Fitting a helical minibinder to a DUF6924 domain

A site made mostly of loops poses a mixed chemical problem. On this bacterial DUF6924 domain-containing protein, aromatic rings and a short, partly nonpolar helical stretch lie among charged side chains and backbone polar groups. A binder must cover the greasy parts without burying polar groups unpaired. All structures and binding outcomes here are computed from models of the complex, and none is measured.

Target sequence: MSELPATHCVPVVRADFSDDQFWAQLKEEITSPTEEGFLANVEFVEDRTLEGLEEAVIVAGFPRAYPYHYRHPVLFVVDSVTVSSAERPLLVVNLNEWDPSRPFRAVPRQVQSIENNLSIANMDFFEFARSVDADGVFRGF

Starting binder, 63 residues: MTQVEMNDIVLEVKDQLVEGDFDEEEVEEIIEEYAVEYGMDEDDFEELREKVMRAWERVRRRR

Computed backbone of the complex, before any changes:
Amino acid sequence: MSELPATHCVPVVRADFSDDQFWAQLKEEITSPTEEGFLANVEFVEDRTLEGLEEAVIVAGFPRAYPYHYRHPVLFVVDSVTVSSAERPLLVVNLNEWDPSRPFRAVPRQVQSIENNLSIANMDFFEFARSVDADGVFRGF
Amino acid sequence: MTQVEMNDIVLEVKDQLVEGDFDEEEVEEIIEEYAVEYGMDEDDFEELREKVMRAWERVRRRR
């Protein structure tokens, strides 16, 4: 796996390359502003070597800067589950070591809320993780 | 100022903090510089300070 780029914004990683139209439409939805004018501060990362990899392996591919291990509090992964599911749930991966929460799934319209609130520390990862629906998918509070 | 504007400024400060290795006094100075630059009143300055300090505490724990 090639070394992945440092990103300024929270990465949304393409890990399924089976459908370019799906990917294009997903990006458009994620980057759409809310009624209040909030935007998800994300960057899209496409490296075909990431297809099918576990989230921990993907995380290990991003550069770290001293004194911090990761620039961002969270990573989003678009994988085969995302592509094959009607609600297109992205995998949401915690990058804060003090939070023990495991990854959870989130619908695309919630990427903005998750990213914004984590990036400004208005909320923490576990607050989203404990608020998933019975099927493990976060659709809002 | 609006919530969107405040959040954007908090993100700008946080981005600067993650690029460096600042102590608490240095962080306070940076917050004050941003408040002056954006012409914040006392209420906005207090809100900026509170949000930035919380965000910075989270960044430090990622170490």
């Amino acid at each position: 796996m090639s070394e992945l780029p440092a990103t300024h914004c929270v990465p949304v990683v393409r890990a399924d390359f089976s459908d370019d139209q799906f990917w294009a439409q997903l990006k458009e939805e994620i980057t759409s502003p809310t009624e209040e004018g909030f935007l998800a501060n994300v960057e899209f990362v496409e490296d075909r070597t990431l297809e099918g990899l576990e989230e921990a392996v993907i995380v290990a591919g991003f550069p770290r800067a001293y004194p911090y291990h990761y620039r961002h509090p969270v990573l989003f992964v678009v994988d085969s589950v995302t592509v094959s599911s009607a609600e297109r749930p992205l995998l949401v991966v915690n990058l804060n070591e003090w939070d023990p929460s495991r990854p959870f799934r989130a619908v695309p319209r919630q990427v903005q809320s998750i990213e914004n609130n984590l990036s400004i520390a208005n909320m923490d990862f576990f607050e989203f993780a404990r608020s998933v629906d019975a099927d493990g998918v976060f659709r809002g509070f | 100022m609006t919530q969107v504007e405040m959040n954007d400024i908090v993100l700008e400060v946080k981005d600067q903090l993650v690029e460096g290795d600042f102590d608490e006094e240095e962080v306070e100075e940076i917050i004050e510089e941003y408040a002056v630059e954006y012409g914040m009143d006392e209420d906005d300055f207090e809100e900026l300070r509170e949000k930035v300090m919380r965000a910075w505490e989270r960044v430090r724990r990622r170490r």

Binder helix 1 initially touches target H8, F38, R71, S119 and I120, while helix 3 and the tail reach target P67, Y68, P73, N96, W98, A121 and D124. Every edit is to the binder, and each design is compared with its parent, the best design so far.

The first design combines E19H and V59A. In helix 1, E19 forms a salt bridge with target R71; in helix 3, V59 rests against target Y68. The design ranks lower and has no reliable modeled placement. Lost charge pairing or lost nonpolar surface could be responsible.

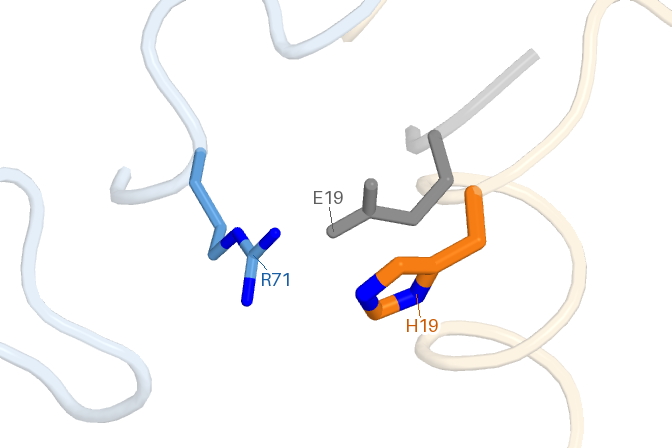
E19H near target R71, with the old side chain gray, the new one orange and the target blue. Here and below, any dashes link polar atoms that lie close in one sampled model; the text goes by what most predictions agree on, which may be fewer bonds.

D15E lengthens a helix 1 acid touching target H8, and R63I replaces the terminal arginine beside target P67 and Y68. Predicted affinity is lower. The docking is too uncertain to show which edit matters.

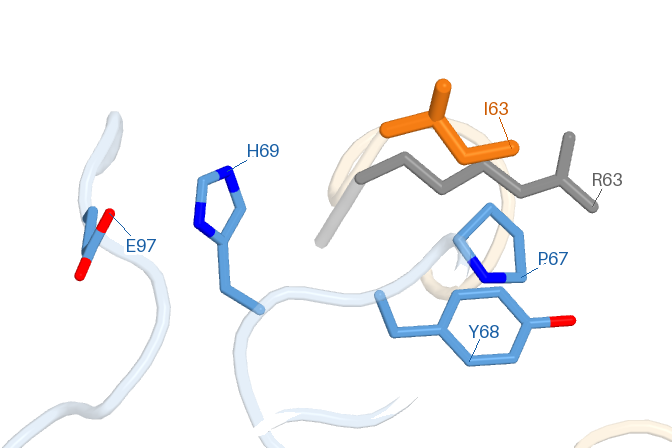
R63I with target P67, Y68, H69 and E97.

V4P and N7F alter helix 1, where V4 touches target F38 and N7 touches target I120. The ranking is essentially unchanged, so the parent stays. P4 meets target G37 and F38, and F7 spans target F38, N116 and I120. The binder also shifts, losing contact with target P67 and P73, which may offset the gains.

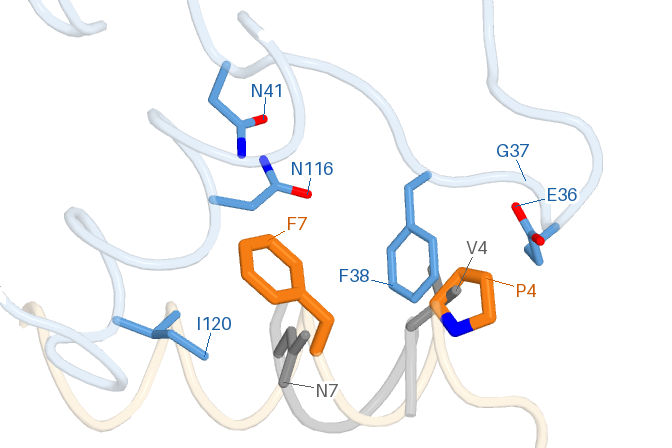
V4P and N7F with target G37, F38, N116 and I120.

D21K reverses the charge of a loop residue with no steady target contact. The design is predicted to bind more weakly and cannot be placed with confidence. The parent's contacts do not explain this.

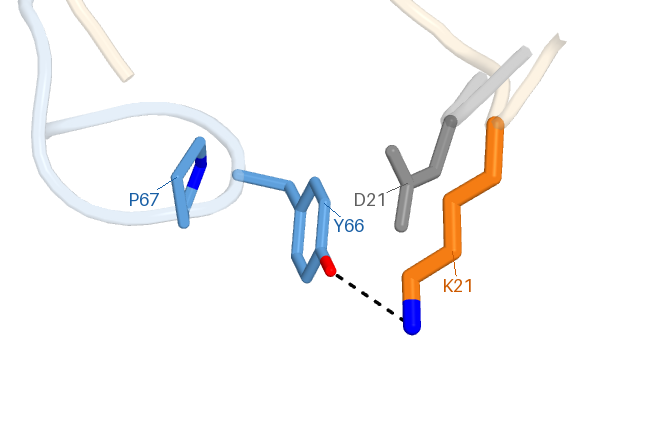
D21K with target Y66 and P67.

V4P, at the contact with target F38, is next paired with R62N. In helix 3, R62 touches target P73 and hydrogen-bonds to target N96. This design ranks far higher and becomes the parent. N62 hydrogen-bonds to target N96 and W98 and touches Y70, while P4 and binder Q3 meet target F38. A short amide may suit this polar loop, and proline is easily accommodated near a helix start. Neither edit is tested alone, so the credit belongs to the pair.

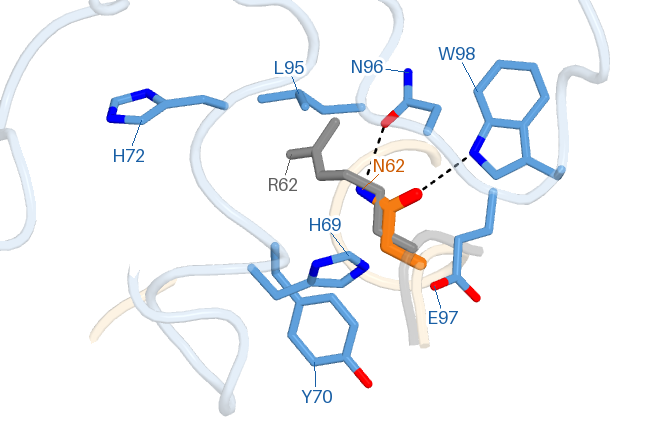
R62N with target Y70, N96, E97 and W98.

V18L, A55S and V59Q come together. V18 in helix 1 grazes target Y66 and P67; in helix 3, A55 lies against target I120 and V59 grazes target Y70. The design is inferior by the score. L18 reaches target R71 and Q59 meets target H69, but S55 makes only faint contact and binder E19 loses its salt bridge to R71. That loss, or a hydroxyl beside nonpolar I120, may be the cost.

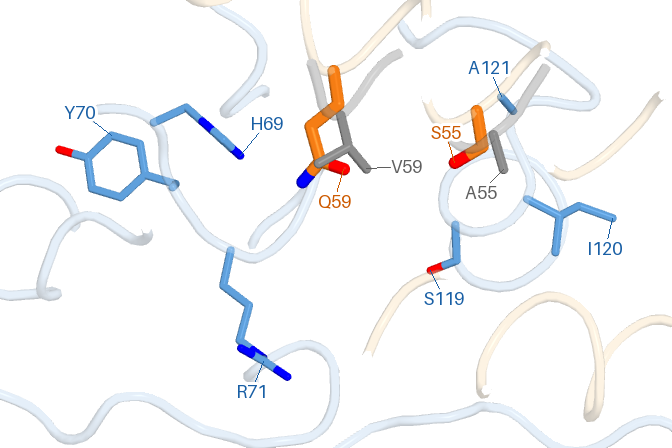
A55S and V59Q with target H69, Y70, I120 and A121.

P4Y, R58W and R61F introduce three aromatic rings. P4 touches target G37 and F38, both helix 3 arginines lie against target W98, and R58 pairs with target D124. Predicted affinity is far lower, with no dependable placement. Crowding and the missing salt bridge are both plausible causes.

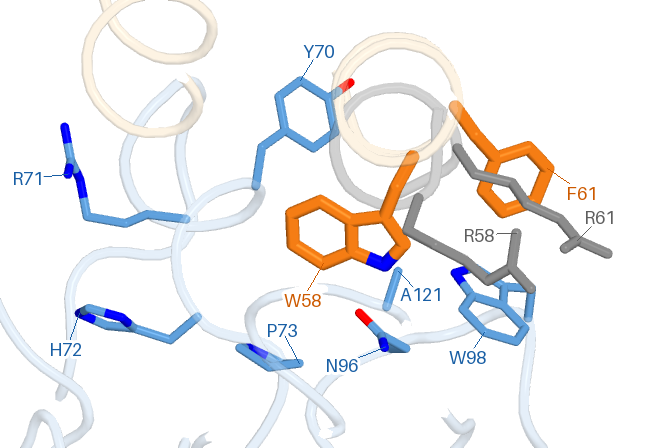
R58W and R61F laid onto the parent's pose, with target N96, W98 and A121.

In P4G, D15E and N62I, the residues replaced are the proline at target G37 and F38, an aspartate now paired with target R71, and the asparagine bonded to target N96 and W98. The design ranks far lower, and its position is uncertain. Isoleucine cannot make side-chain hydrogen bonds, and glycine may loosen the helix start.

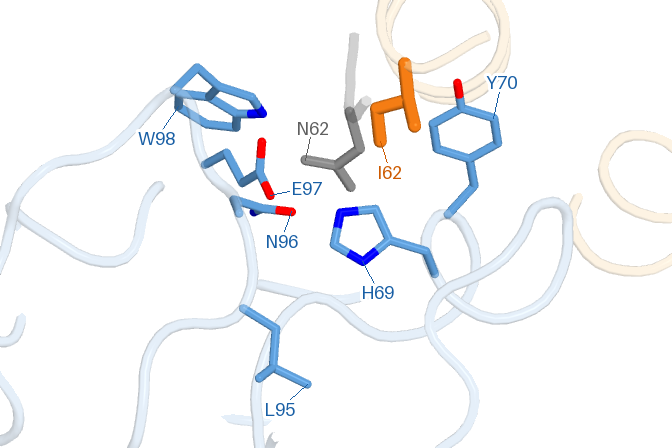
N62I laid onto the parent's pose, with target Y70, N96 and W98.

E19D shortens the acid paired with target R71 by one methylene. The design is predicted to bind more tightly, and the edit is kept. D19 makes the same salt bridge, so the contacts alone do not explain the gain. A shorter side chain may give up less freedom in forming it.

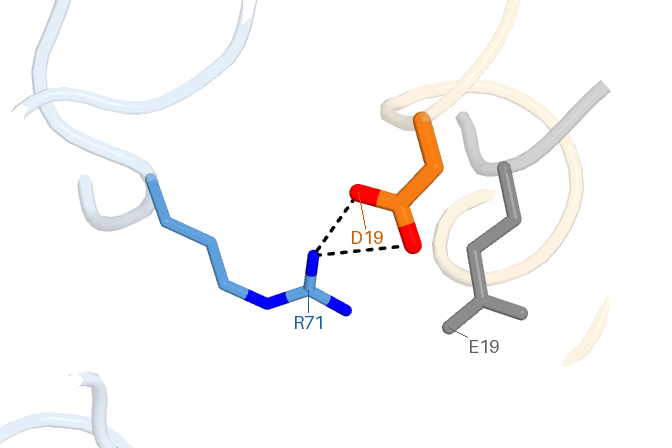
E19D with target R71.

Q3M, L11H and D15N all fall in helix 1. Q3 touches target F38, L11 covers target S119 and I120, and D15 pairs with target R71. The result is far inferior by the score, without a trustworthy docking. Removing a charge beside R71 while making position 11 more polar may be too costly in combination.

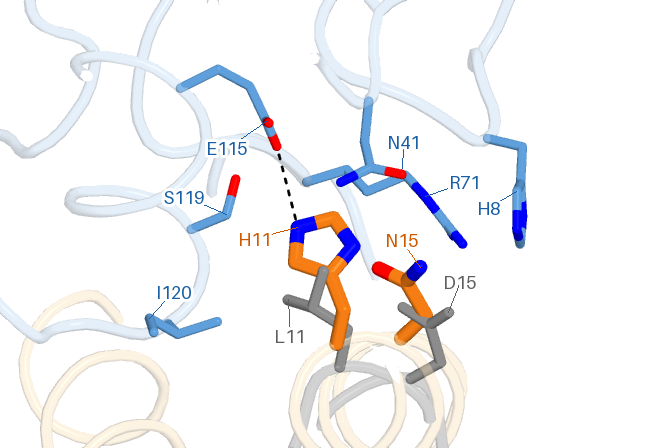
L11H and D15N with target H8, R71, S119 and I120.

L11M, A55G and R63F change the leucine at target S119 and I120, the alanine grazing target I120 and A121, and the arginine against target Y66 and P67. Predicted affinity falls sharply, and no placement is convincing. Glycine could destabilize helix 3, although its effect is not isolated.

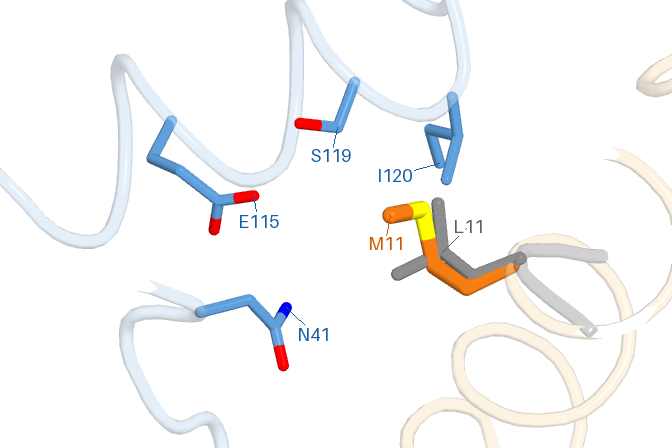
L11M laid onto the parent's pose, with target N41, E115, S119 and I120.

Next come D21S, R54M and N62I. D21 now touches target Y66, R54 in helix 3 hydrogen-bonds to the backbone of target A121, and N62 bonds to target N96 and the E97 backbone. The design ranks far lower and has no reliable pose. Both helix 3 edits remove hydrogen-bonding groups, perhaps leaving target partners unsatisfied.

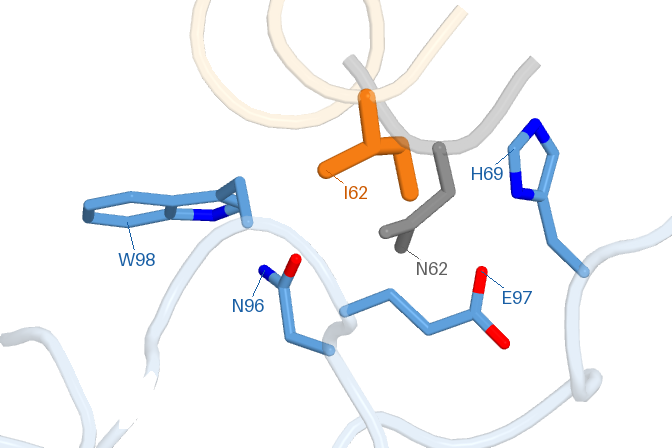
N62I with target H69, N96, E97 and W98.

K14R, D15Y and D44E follow. In helix 1, K14 bonds to the backbone of target S119 and D15 pairs with target R71; D44 in helix 3 has no steady target contact. Predicted affinity is higher, and all three edits carry forward. R14 bonds to the backbones of both S119 and R71, Y15 lies against target H8 and R71, and E44 stays off the interface. Arginine's branched donor group and tyrosine's broad ring plausibly outweigh the lost salt bridge.

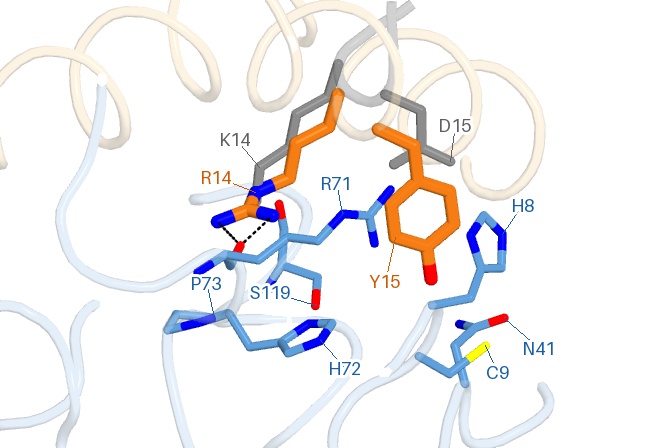
K14R and D15Y with target H8, R71, P73 and S119.

Y15D and D19E restore two starting residues, replacing the ring against target H8 and R71 and the short acid paired with R71. The design is predicted to bind far more weakly. D15 only brushes H8, E19 has no steady contact, and binder R14 and V18 lose their contacts with R71. These neighbors appear to hold that arginine cooperatively.

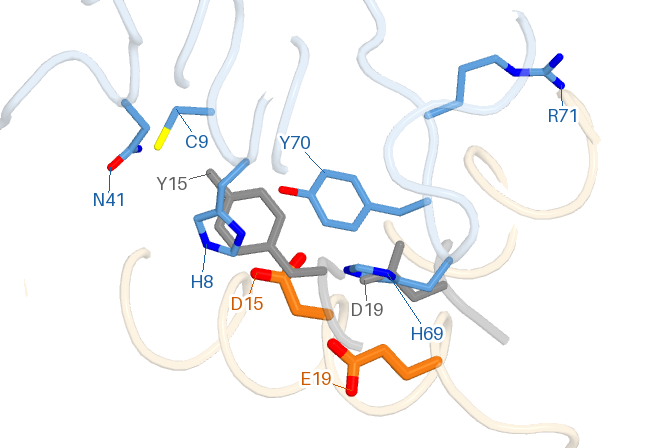
Y15D and D19E with target H8, N41 and R71.

E28D shortens a helix 2 acid with no steady target contact. The design ranks about level with the parent, which is retained. D28 also stays off the interface, consistent with the lack of effect.

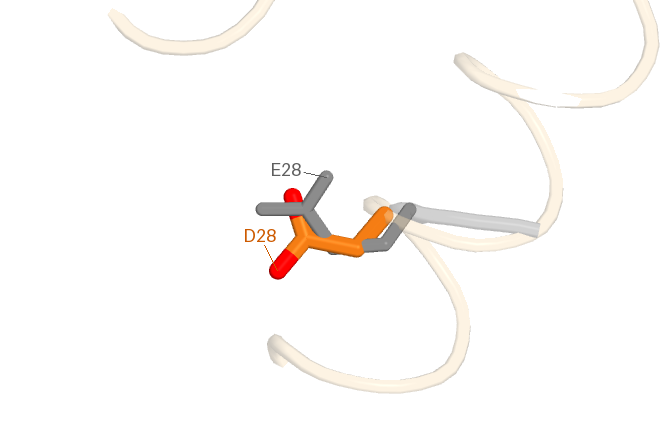
E28D, with no target residue close enough to draw.

E37K reverses a helix 2 charge with no steady target contact, and A55V enlarges a residue grazing target S119, I120 and A121. The design is superior by the score and becomes the parent. V55 sits against I120 and A121, and binder R14 gains contact with target P73. Better nonpolar filling is the likely reason, though K37, still off the interface, could contribute indirectly.

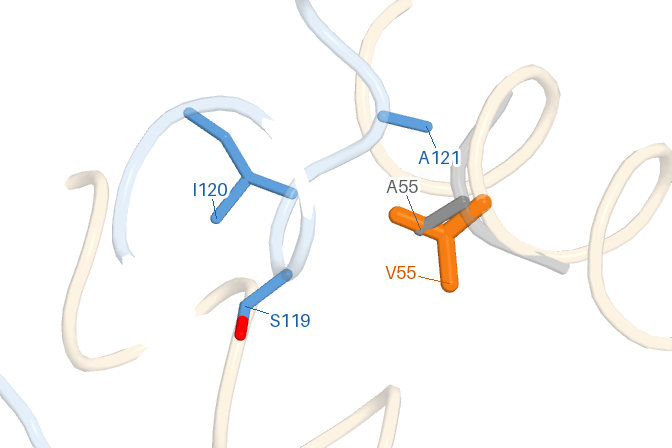
A55V with target S119, I120 and A121.

R58L and R60Q remove two helix 3 charges. R58 lies against target W98 and A121 and pairs with target D124, while R60 brushes target Y68. The design ranks lower. L58 keeps the nonpolar contacts but loses the salt bridge, and Q60 makes no steady contact. Binder V59 and R63 leave Y68, and N62 loses its bond to the target E97 backbone. The charge pair may help position this end of the helix.

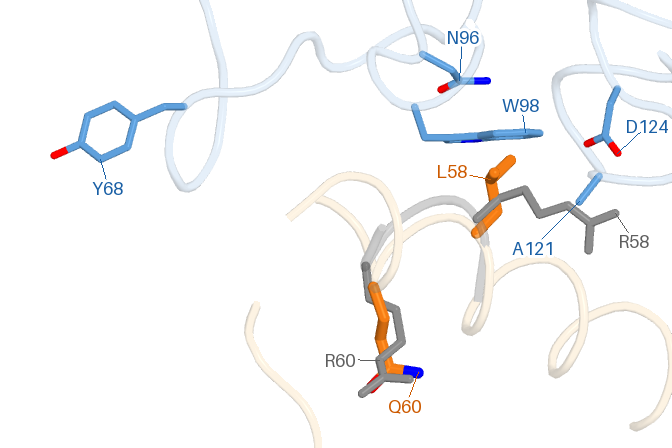
R58L and R60Q with target Y68, W98, A121 and D124.

L11E replaces a leucine that now touches target N41. Predicted affinity is about the same, and the edit is not kept. E11 and binder D8 hydrogen-bond to N41, but E11 sits near the like charge of target E115, and binder R14 loses its bond to the target S119 backbone. Gains and losses seem to cancel.

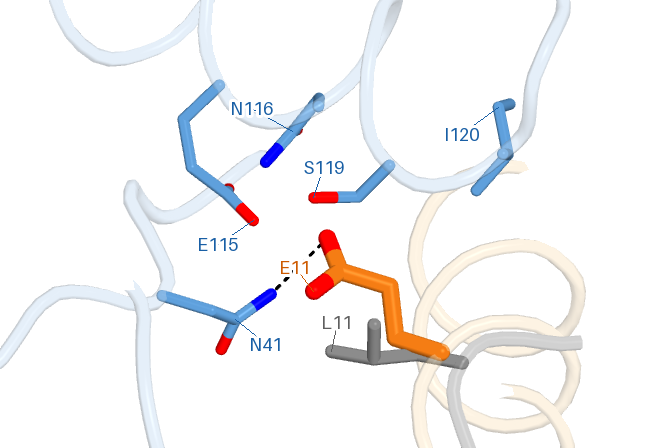
L11E with target N41, E115 and S119.

The best design overall carries V4P, K14R, D15Y, E19D, E37K, D44E, A55V and R62N. It ranks far higher than the start, and its interface is predicted with confidence.

Final binder: MTQPEMNDIVLEVRYQLVDGDFDEEEVEEIIEEYAVKYGMDEDEFEELREKVMRVWERVRRNR

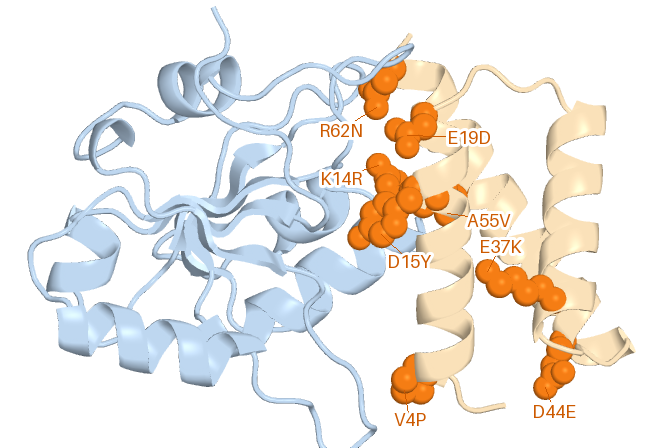
The final complex, with the target pale blue, the binder pale orange and the changed side chains as orange spheres.

The predictions favor surrounding target R71 from helix 1, with arginine at binder position 14 for backbone hydrogen bonds, tyrosine at 15 for broad contact and aspartate at 19 for the salt bridge. They favor compact nonpolar residues at 4, against target F38, and at 55, against target I120 and A121. Helix 3 also needs polar groups in these models: arginine at 54 for the target A121 backbone, arginine at 58 for target W98 and D124, and asparagine at 62 for the target N96 loop. Of the retained edits, only E19D is tested alone.

Position 11 tolerates leucine or glutamate, and position 28 either acid. The predictions disfavor lysine at 21 and, with the caution due to combined edits, glycine or serine at 55 and nonpolar replacements at 54, 58 and 62.